The target was a helix-turn-helix transcriptional regulator from Dietzia, possibly a single domain of it.

Target sequence: MPISDHKFSPMELREREVVRRAIGTVVARLRKAAALSQVEVAEQANMSERELRRIEKGVGGTPLDRLWPLARAINSTPEEIVLEAQKLISADPELG

Starting nanobody (VHH), numbered sequentially along the chain: EVQLVESGGGLVQAGGSLRLSCVASGIDIGGRRLAWYRQPPGNERDWVATIIGDLTNYADSVKGRFTVSRDNAKNTLYLQMNSLEPEDTATYYCWDLLYDIWGQGTLVTVSS

Predicted structure:
Amino acid sequence: MPISDHKFSPMELREREVVRRAIGTVVARLRKAAALSQVEVAEQANMSERELRRIEKGVGGTPLDRLWPLARAINSTPEEIVLEAQKLISADPELG
Amino acid sequence: EVQLVESGGGLVQAGGSLRLSCVASGIDIGGRRLAWYRQPPGNERDWVATIIGDLTNYADSVKGRFTVSRDNAKNTLYLQMNSLEPEDTATYYCWDLLYDIWGQGTLVTVSS
């Protein structure tokens, strides 16, 4: 995929970063609220611990079809995660 | 400052009922996602119930026995607990995801 040949505007790059961090923040908070380790959640969601860590830090995106098992593992639903992430995205001073 | 304060815990006989309150200050709870968690003595914290607007969700272990609700005028979240069992003994906490803020907790002891 030749992403390096396509230039994103500064705002497009910022939006991608904000979205990833918002989803990661919601996931991490729900996991910690239930006193679950990243290992436990990753195993239940059928992903590696490294992949979950990257999602929570906002470094890696969350493929949409992985959101269902991930949400289930942290006592949540896909719609809850998206709704709460959107609230964080909307509060970003550069995007909102 | 955003604050959540739980109350209403106490000692109750198995089969009894109890209503917990979580009073919020510094935020308006209308429409917000709020949740109840509990920590049994010597064990990890468990999710109990979530409310987002009118949408509610419950852990399997409490479905049909517990009801979460809110009173926007009093800025208060409630947990109505019916048909209590000794396994419901725990410190109960309310939690706001967006601020990542917990209350101090209220202890519920269910005796047989």

All structures and binding changes described here were computed predictions, not experimental observations.

The first trial made the edit Asp100Asn in the binder's CDR3. This form was predicted to grip the target about as tightly as the starting design, which remained the running best. Asp100 had rested against the target's Arg29 and formed a salt bridge with it. Asparagine, similar in size but neutral, kept only the packing, so the charge pair apparently contributed little.

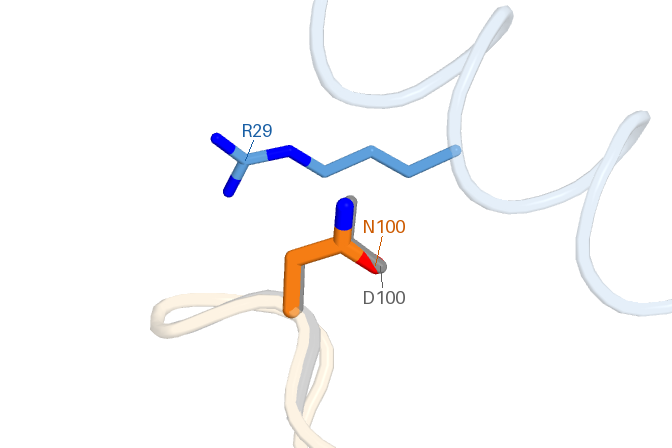
Asp100Asn beside the target's Arg29, with the old side chain in gray, the new one in orange and target residues in blue. Only one of the repeated predictions is pictured each time, with dashes for its possible hydrogen bonds; the description keeps to bonds found in a majority of the models.

Scoring Trp95Leu, also in CDR3, suggested far poorer binding, and the edit was dropped. Trp95 had lain across the target's helical residues Arg29, Leu30 and Ala33. With leucine, the binder could not be placed reliably on the target. The smaller side chain probably could not cover the same surface as the broad indole ring.

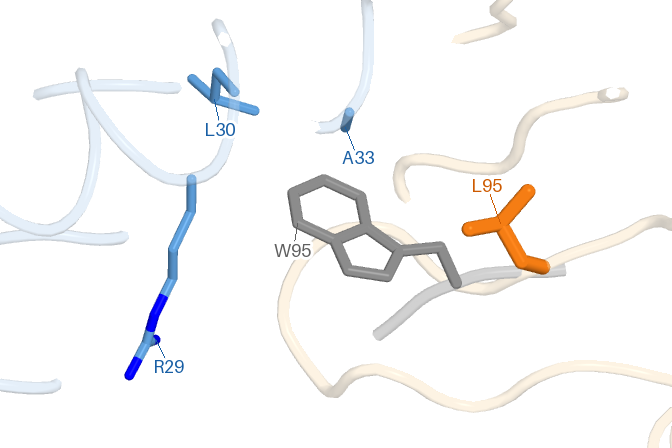
Trp95Leu with the target's Arg29, Leu30 and Ala33.

The next trial combined Ile52Leu in CDR2 with Leu97Phe in CDR3. Predicted binding was greatly diminished, and neither edit was kept. Ile52 had touched the target's Glu80, while Leu97 had nestled against the target's Val26, Leu30 and Glu84 and hydrogen-bonded to Arg29 through its own backbone. The variant had no dependable bound structure. A phenyl ring may have crowded the leucine's site, but this trial could not separate the edits.

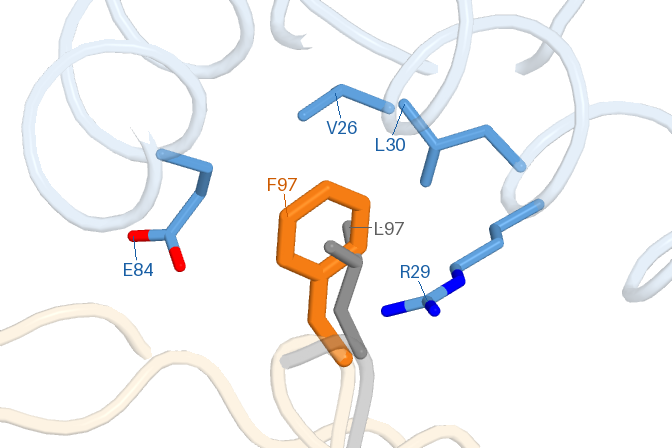
Leu97Phe, overlaid on the earlier design's pose, with the target's Val26, Arg29, Leu30 and Glu84.

The Arg33Glu form, edited in CDR1, was predicted to grip the target much less tightly and was set aside. The binder's Arg33 had formed a salt bridge with the target's Glu80 and leaned on Glu84. After the charge reversal, the binding mode was uncertain. A carboxylate facing two glutamates would plausibly be repelled.

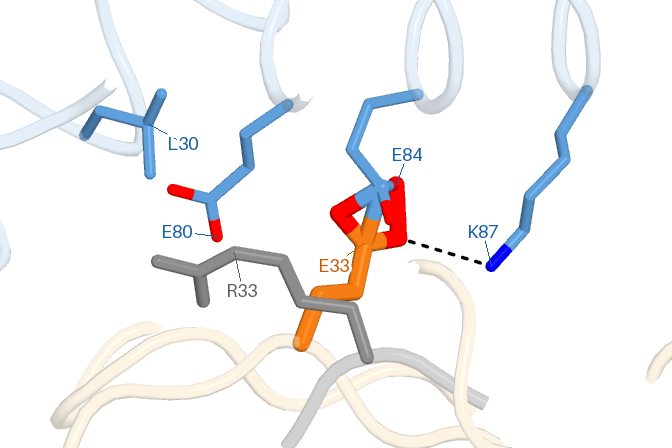
Arg33Glu with the target's Leu30, Glu80, Glu84 and Lys87.

Scoring Gly31Arg in CDR1 together with Leu97Ile suggested far poorer binding, so the starting design stayed the running best. Gly31 had only grazed the target's Lys87, and the variant could not be positioned with confidence. Arginine may have brought an unwelcome positive charge near that lysine, or isoleucine, which branches closer to the backbone than leucine, may have fitted badly against the target's Val26 and Leu30.

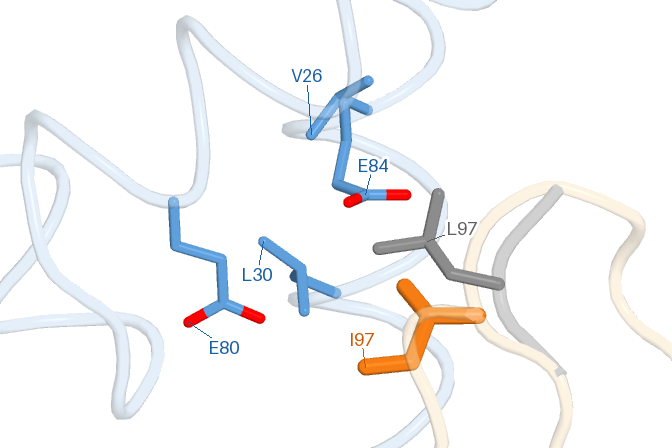
Leu97Ile, overlaid on the earlier design's pose, with the target's Val26, Leu30, Glu80 and Glu84.

With Asn57Arg in CDR2, predicted binding was greatly enhanced, and this design became the running best. Asn57 had just brushed the target's Thr77. Arginine lay along the target's loop at Ser76 and Thr77, hydrogen-bonded to the backbone of Asn75 and formed a salt bridge with Glu80. Its length and its flat, charged guanidinium group seemed to let one residue engage both the loop and the neighbouring helix.

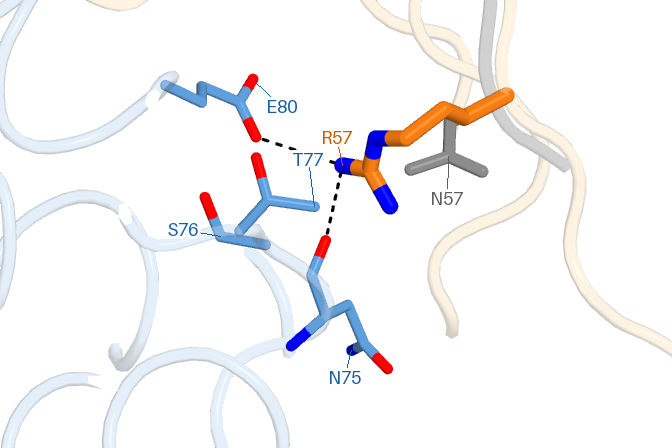
Asn57Arg with the target's Asn75, Ser76, Thr77 and Glu80.

The Asp100Tyr form was predicted to hold the target less tightly than the running best and was not kept. Tyrosine still lay against the target's Arg29 but made no salt bridge, and the binder's Leu97 lost contact with the target's Glu84. Since asparagine had given up the same bridge at no clear cost, the likelier problem was the bulky ring, which may have shifted CDR3.

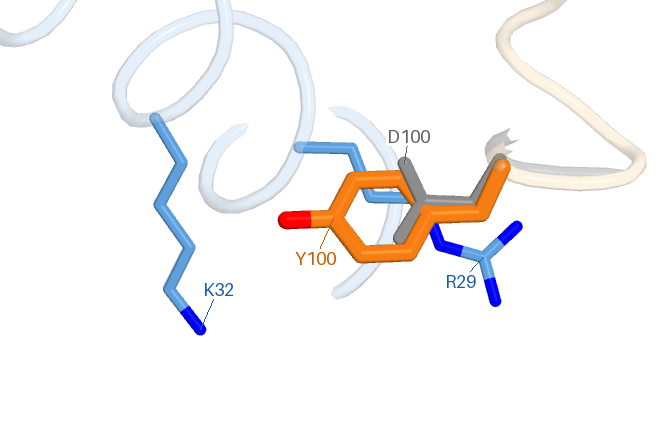
Asp100Tyr with the target's Arg29 and Lys32.

Scoring Ile52Val with the reversion Arg57Asn suggested much poorer binding, and both were discarded. The shorter valine no longer rested on the target's Glu80 and only skimmed Leu83 and Glu84. Asn57 made no lasting contact, giving up the arginine's hold on the target's Asn75, Ser76, Thr77 and Glu80. Given the earlier gain from arginine, the reversion probably explained much of the loss, leaving valine's share unknown.

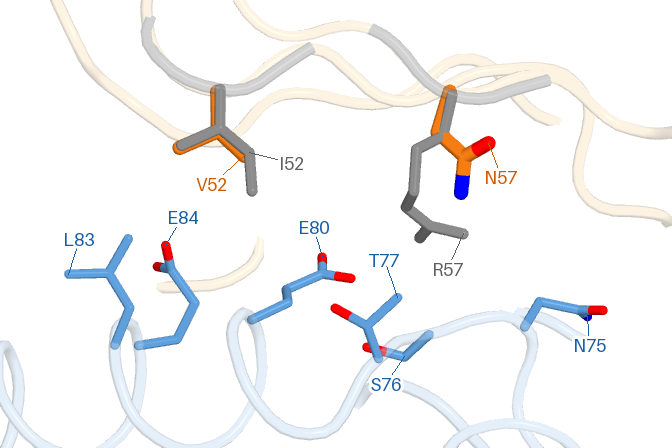
Arg57Asn and Ile52Val with the target's Asn75, Ser76, Thr77, Glu80, Leu83 and Glu84.

Thr50Ser in CDR2 was next paired with Asp100Ala. Predicted binding was sharply diminished, and the running best was unchanged. Thr50 had made only glancing contact with the target's Glu80, whereas Asp100 had packed and paired with the target's Arg29. No reliable complex emerged. Alanine may have been too small to support Arg29, or threonine's methyl group may have helped shape the binder's surface, but neither edit was tested alone.

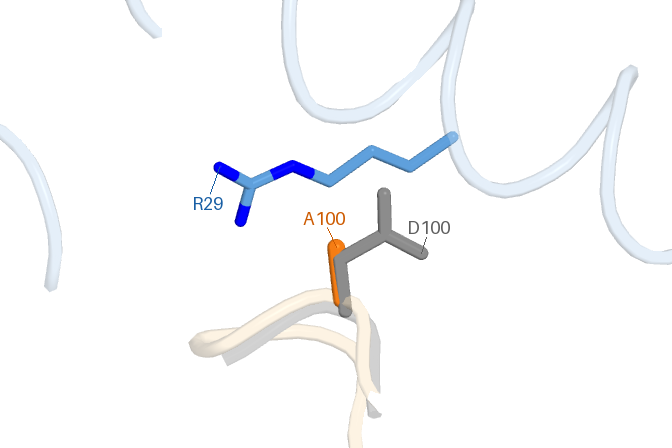
Asp100Ala with the target's Arg29.

The Arg33Lys form was predicted to grip the target far less tightly and was dropped. The binder's Arg33 had lain against the target's Glu80 and Glu84, with a salt bridge to Glu80. Lysine preserved the charge, yet left the binder without a well-defined position. Positive charge was evidently not enough, and the broad, flat end of arginine may have mattered more.

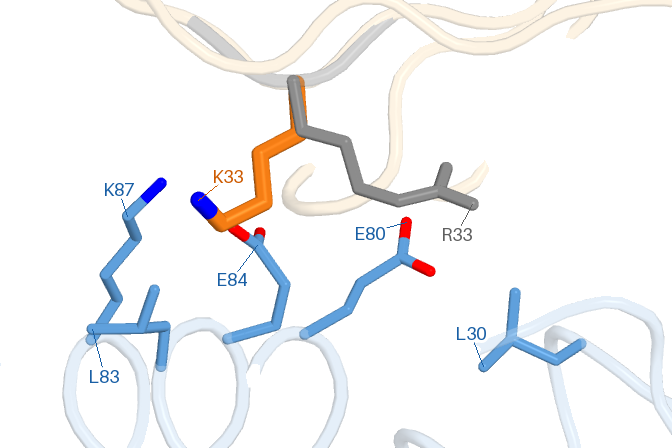
Arg33Lys, overlaid on the earlier design's pose, with the target's Leu30, Glu80, Leu83, Glu84 and Lys87.

Scoring Arg33Tyr suggested better binding, and the edit joined Arg57 in the running best. Tyrosine gave up the salt bridge but stayed against the target's Glu80 and Glu84, and it also reached the target's Leu30. The backbone of the binder's Gly31 gained a hydrogen bond to the target's Lys87. Despite its acidic neighbours, this site appeared to favor a flat side chain that could cover the hydrophobic leucine.

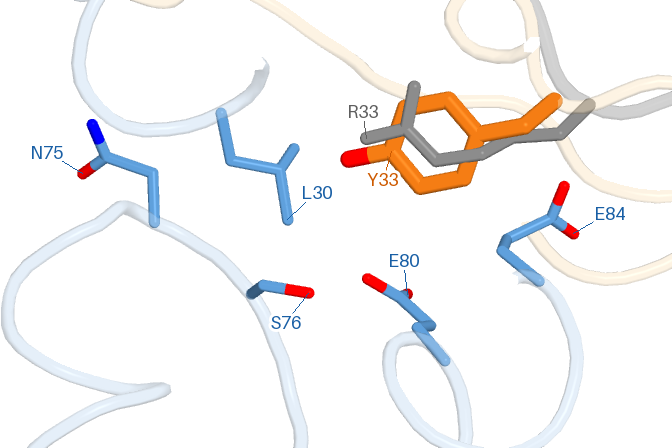
Arg33Tyr with the target's Leu30, Asn75, Ser76, Glu80 and Glu84.

With Leu97His, predicted binding was greatly diminished, and leucine was retained. Leu97 had fitted against the target's Val26, Leu30 and Glu84, with its backbone bonded to Arg29, but the histidine variant gave no trustworthy arrangement. A polar, rigid ring was probably a poor match for the two aliphatic target residues in both shape and chemistry.

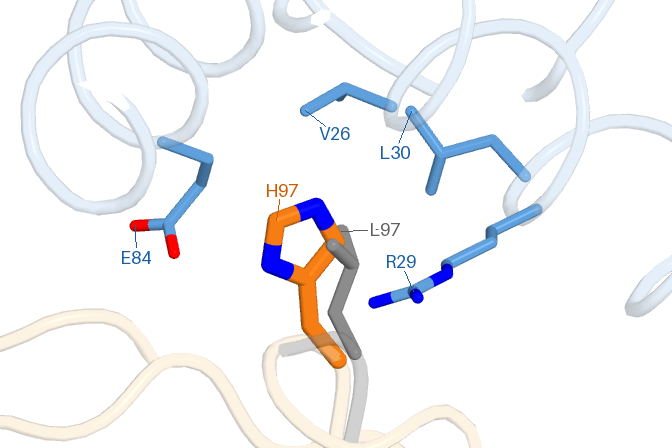
Leu97His, overlaid on the earlier design's pose, with the target's Val26, Arg29, Leu30 and Glu84.

The Arg57Lys form was predicted to hold the target much less tightly and was not carried forward. Lysine kept the hydrogen bond to the backbone of the target's Asn75, along with the packing and salt bridge at Glu80, but lost contact with Ser76 and Thr77. This suggested that arginine's value lay in covering the loop as well as in supplying a charge.

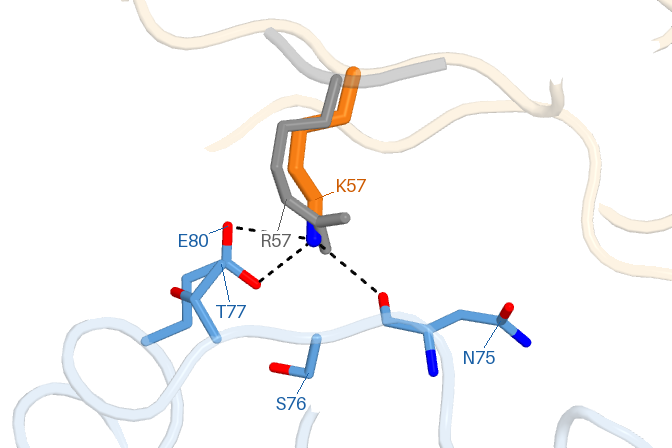
Arg57Lys with the target's Asn75, Ser76, Thr77 and Glu80.

Scoring Leu97Ser suggested far poorer binding, and the edit was dropped. The variant's placement on the target was again uncertain. Serine could in principle have kept the backbone hydrogen bond to the target's Arg29, but it was probably too small and polar to replace leucine against Val26 and Leu30. Together with the histidine result, this pointed to a need for a well-fitting hydrophobic side chain.

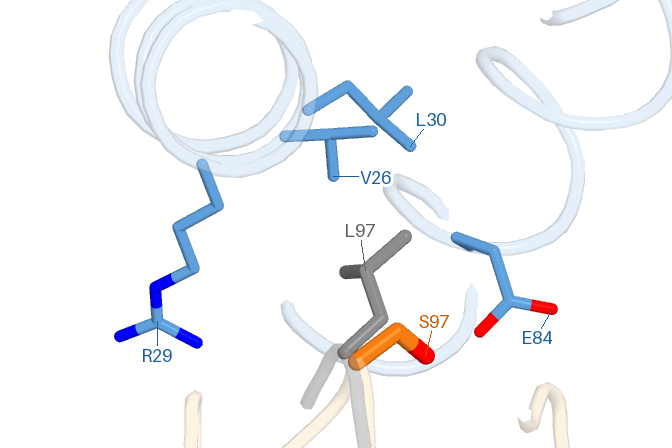
Leu97Ser, overlaid on the earlier design's pose, with the target's Val26, Arg29, Leu30 and Glu84.

With Asp100Glu, predicted binding was diminished, so aspartate stayed. In the running best at this point, Asp100 touched the target's Arg29 without a salt bridge. Glutamate kept the packing and formed the bridge, and the binder's Arg45 gained contact with the target's Ala35. These added contacts did not explain the loss, although the result agreed with a preference for a short side chain here.

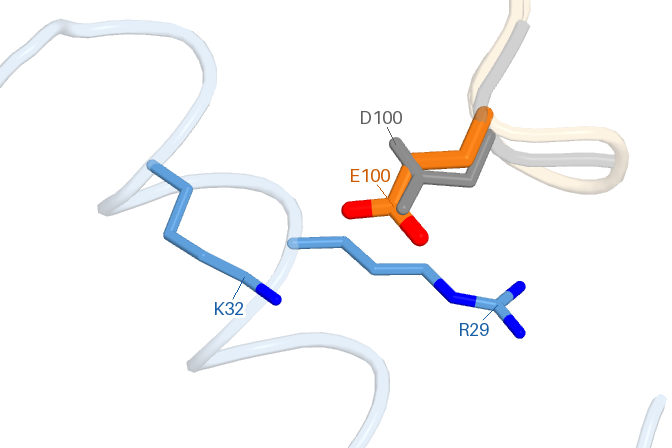
Asp100Glu with the target's Arg29 and Lys32.

The form carrying Ile52Leu and Leu55Ser, both in CDR2, was predicted to grip the target more tightly and became the running best. Leu52 rested on the target's Glu80 as isoleucine had, and neither residue at binder position 55 made lasting contact. The hydrogen bond from the binder's Gly31 to the target's Lys87 disappeared. The contacts did not account for the gain, and neither edit could be credited alone. Leucine's acceptability at 52 did make Leu97Phe the likelier cause of the loss in their earlier pairing, though the background had since changed.

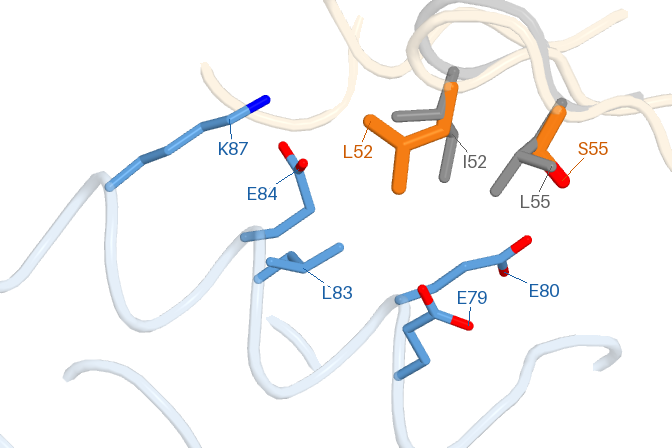
Ile52Leu and Leu55Ser with the target's Glu79, Glu80, Leu83, Glu84 and Lys87.

Scoring Tyr33Phe suggested essentially unchanged binding, and the running best kept tyrosine. Phenylalanine lay against the same target residues, Leu30, Glu80 and Glu84. The aromatic ring therefore seemed to do the work, with little help from the hydroxyl group.

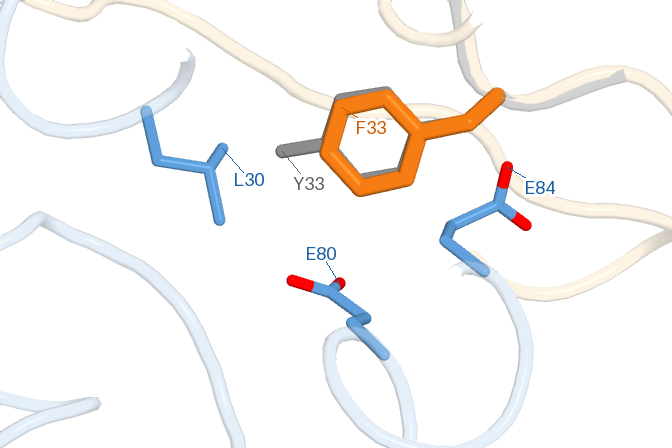
Tyr33Phe with the target's Leu30, Glu80 and Glu84.

The best design overall carried Arg33Tyr, Ile52Leu, Leu55Ser and Asn57Arg. It was predicted to bind far better than the starting design, with a confidently modelled interface.

Final sequence: EVQLVESGGGLVQAGGSLRLSCVASGIDIGGRYLAWYRQPPGNERDWVATILGDSTRYADSVKGRFTVSRDNAKNTLYLQMNSLEPEDTATYYCWDLLYDIWGQGTLVTVSS

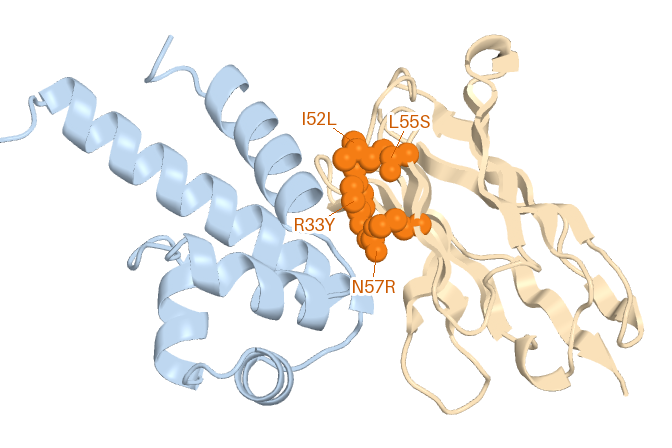
The whole final complex, with the target in pale blue, the binder in pale orange and side chains that differ from the start as orange spheres.

The predictions favored a binder that covered the target's helical patch at Val26, Arg29, Leu30 and Ala33 with closely fitting hydrophobic groups: Trp95, Leu97 and an aromatic ring, tyrosine or phenylalanine, at binder position 33. They also favored arginine at 57, spanning the target's Asn75 to Thr77 loop and Glu80. Position 100 did best with a short aspartate or asparagine beside the target's Arg29, while Leu52 and Ser55 were supported only as a pair.

Other contacts in the final model went untested. The binder's Leu98 met the target's Glu84, Lys87 and Leu88 and bonded to Arg29 through its backbone. The framework residues Tyr37, Glu44, Arg45 and Trp102 lined the target from Lys32 to Ala35, and Trp47 touched the target's Asn75.

The predictions argued against shrinking Trp95, placing glutamate at 33, using lysine at 33 or 57, and enlarging residue 100. Every variant that replaced Leu97 also fared much worse, although the phenylalanine and isoleucine versions carried a second edit. Across these positions, the shape and coverage of a side chain appeared to be better guides to predicted binding than a salt bridge alone.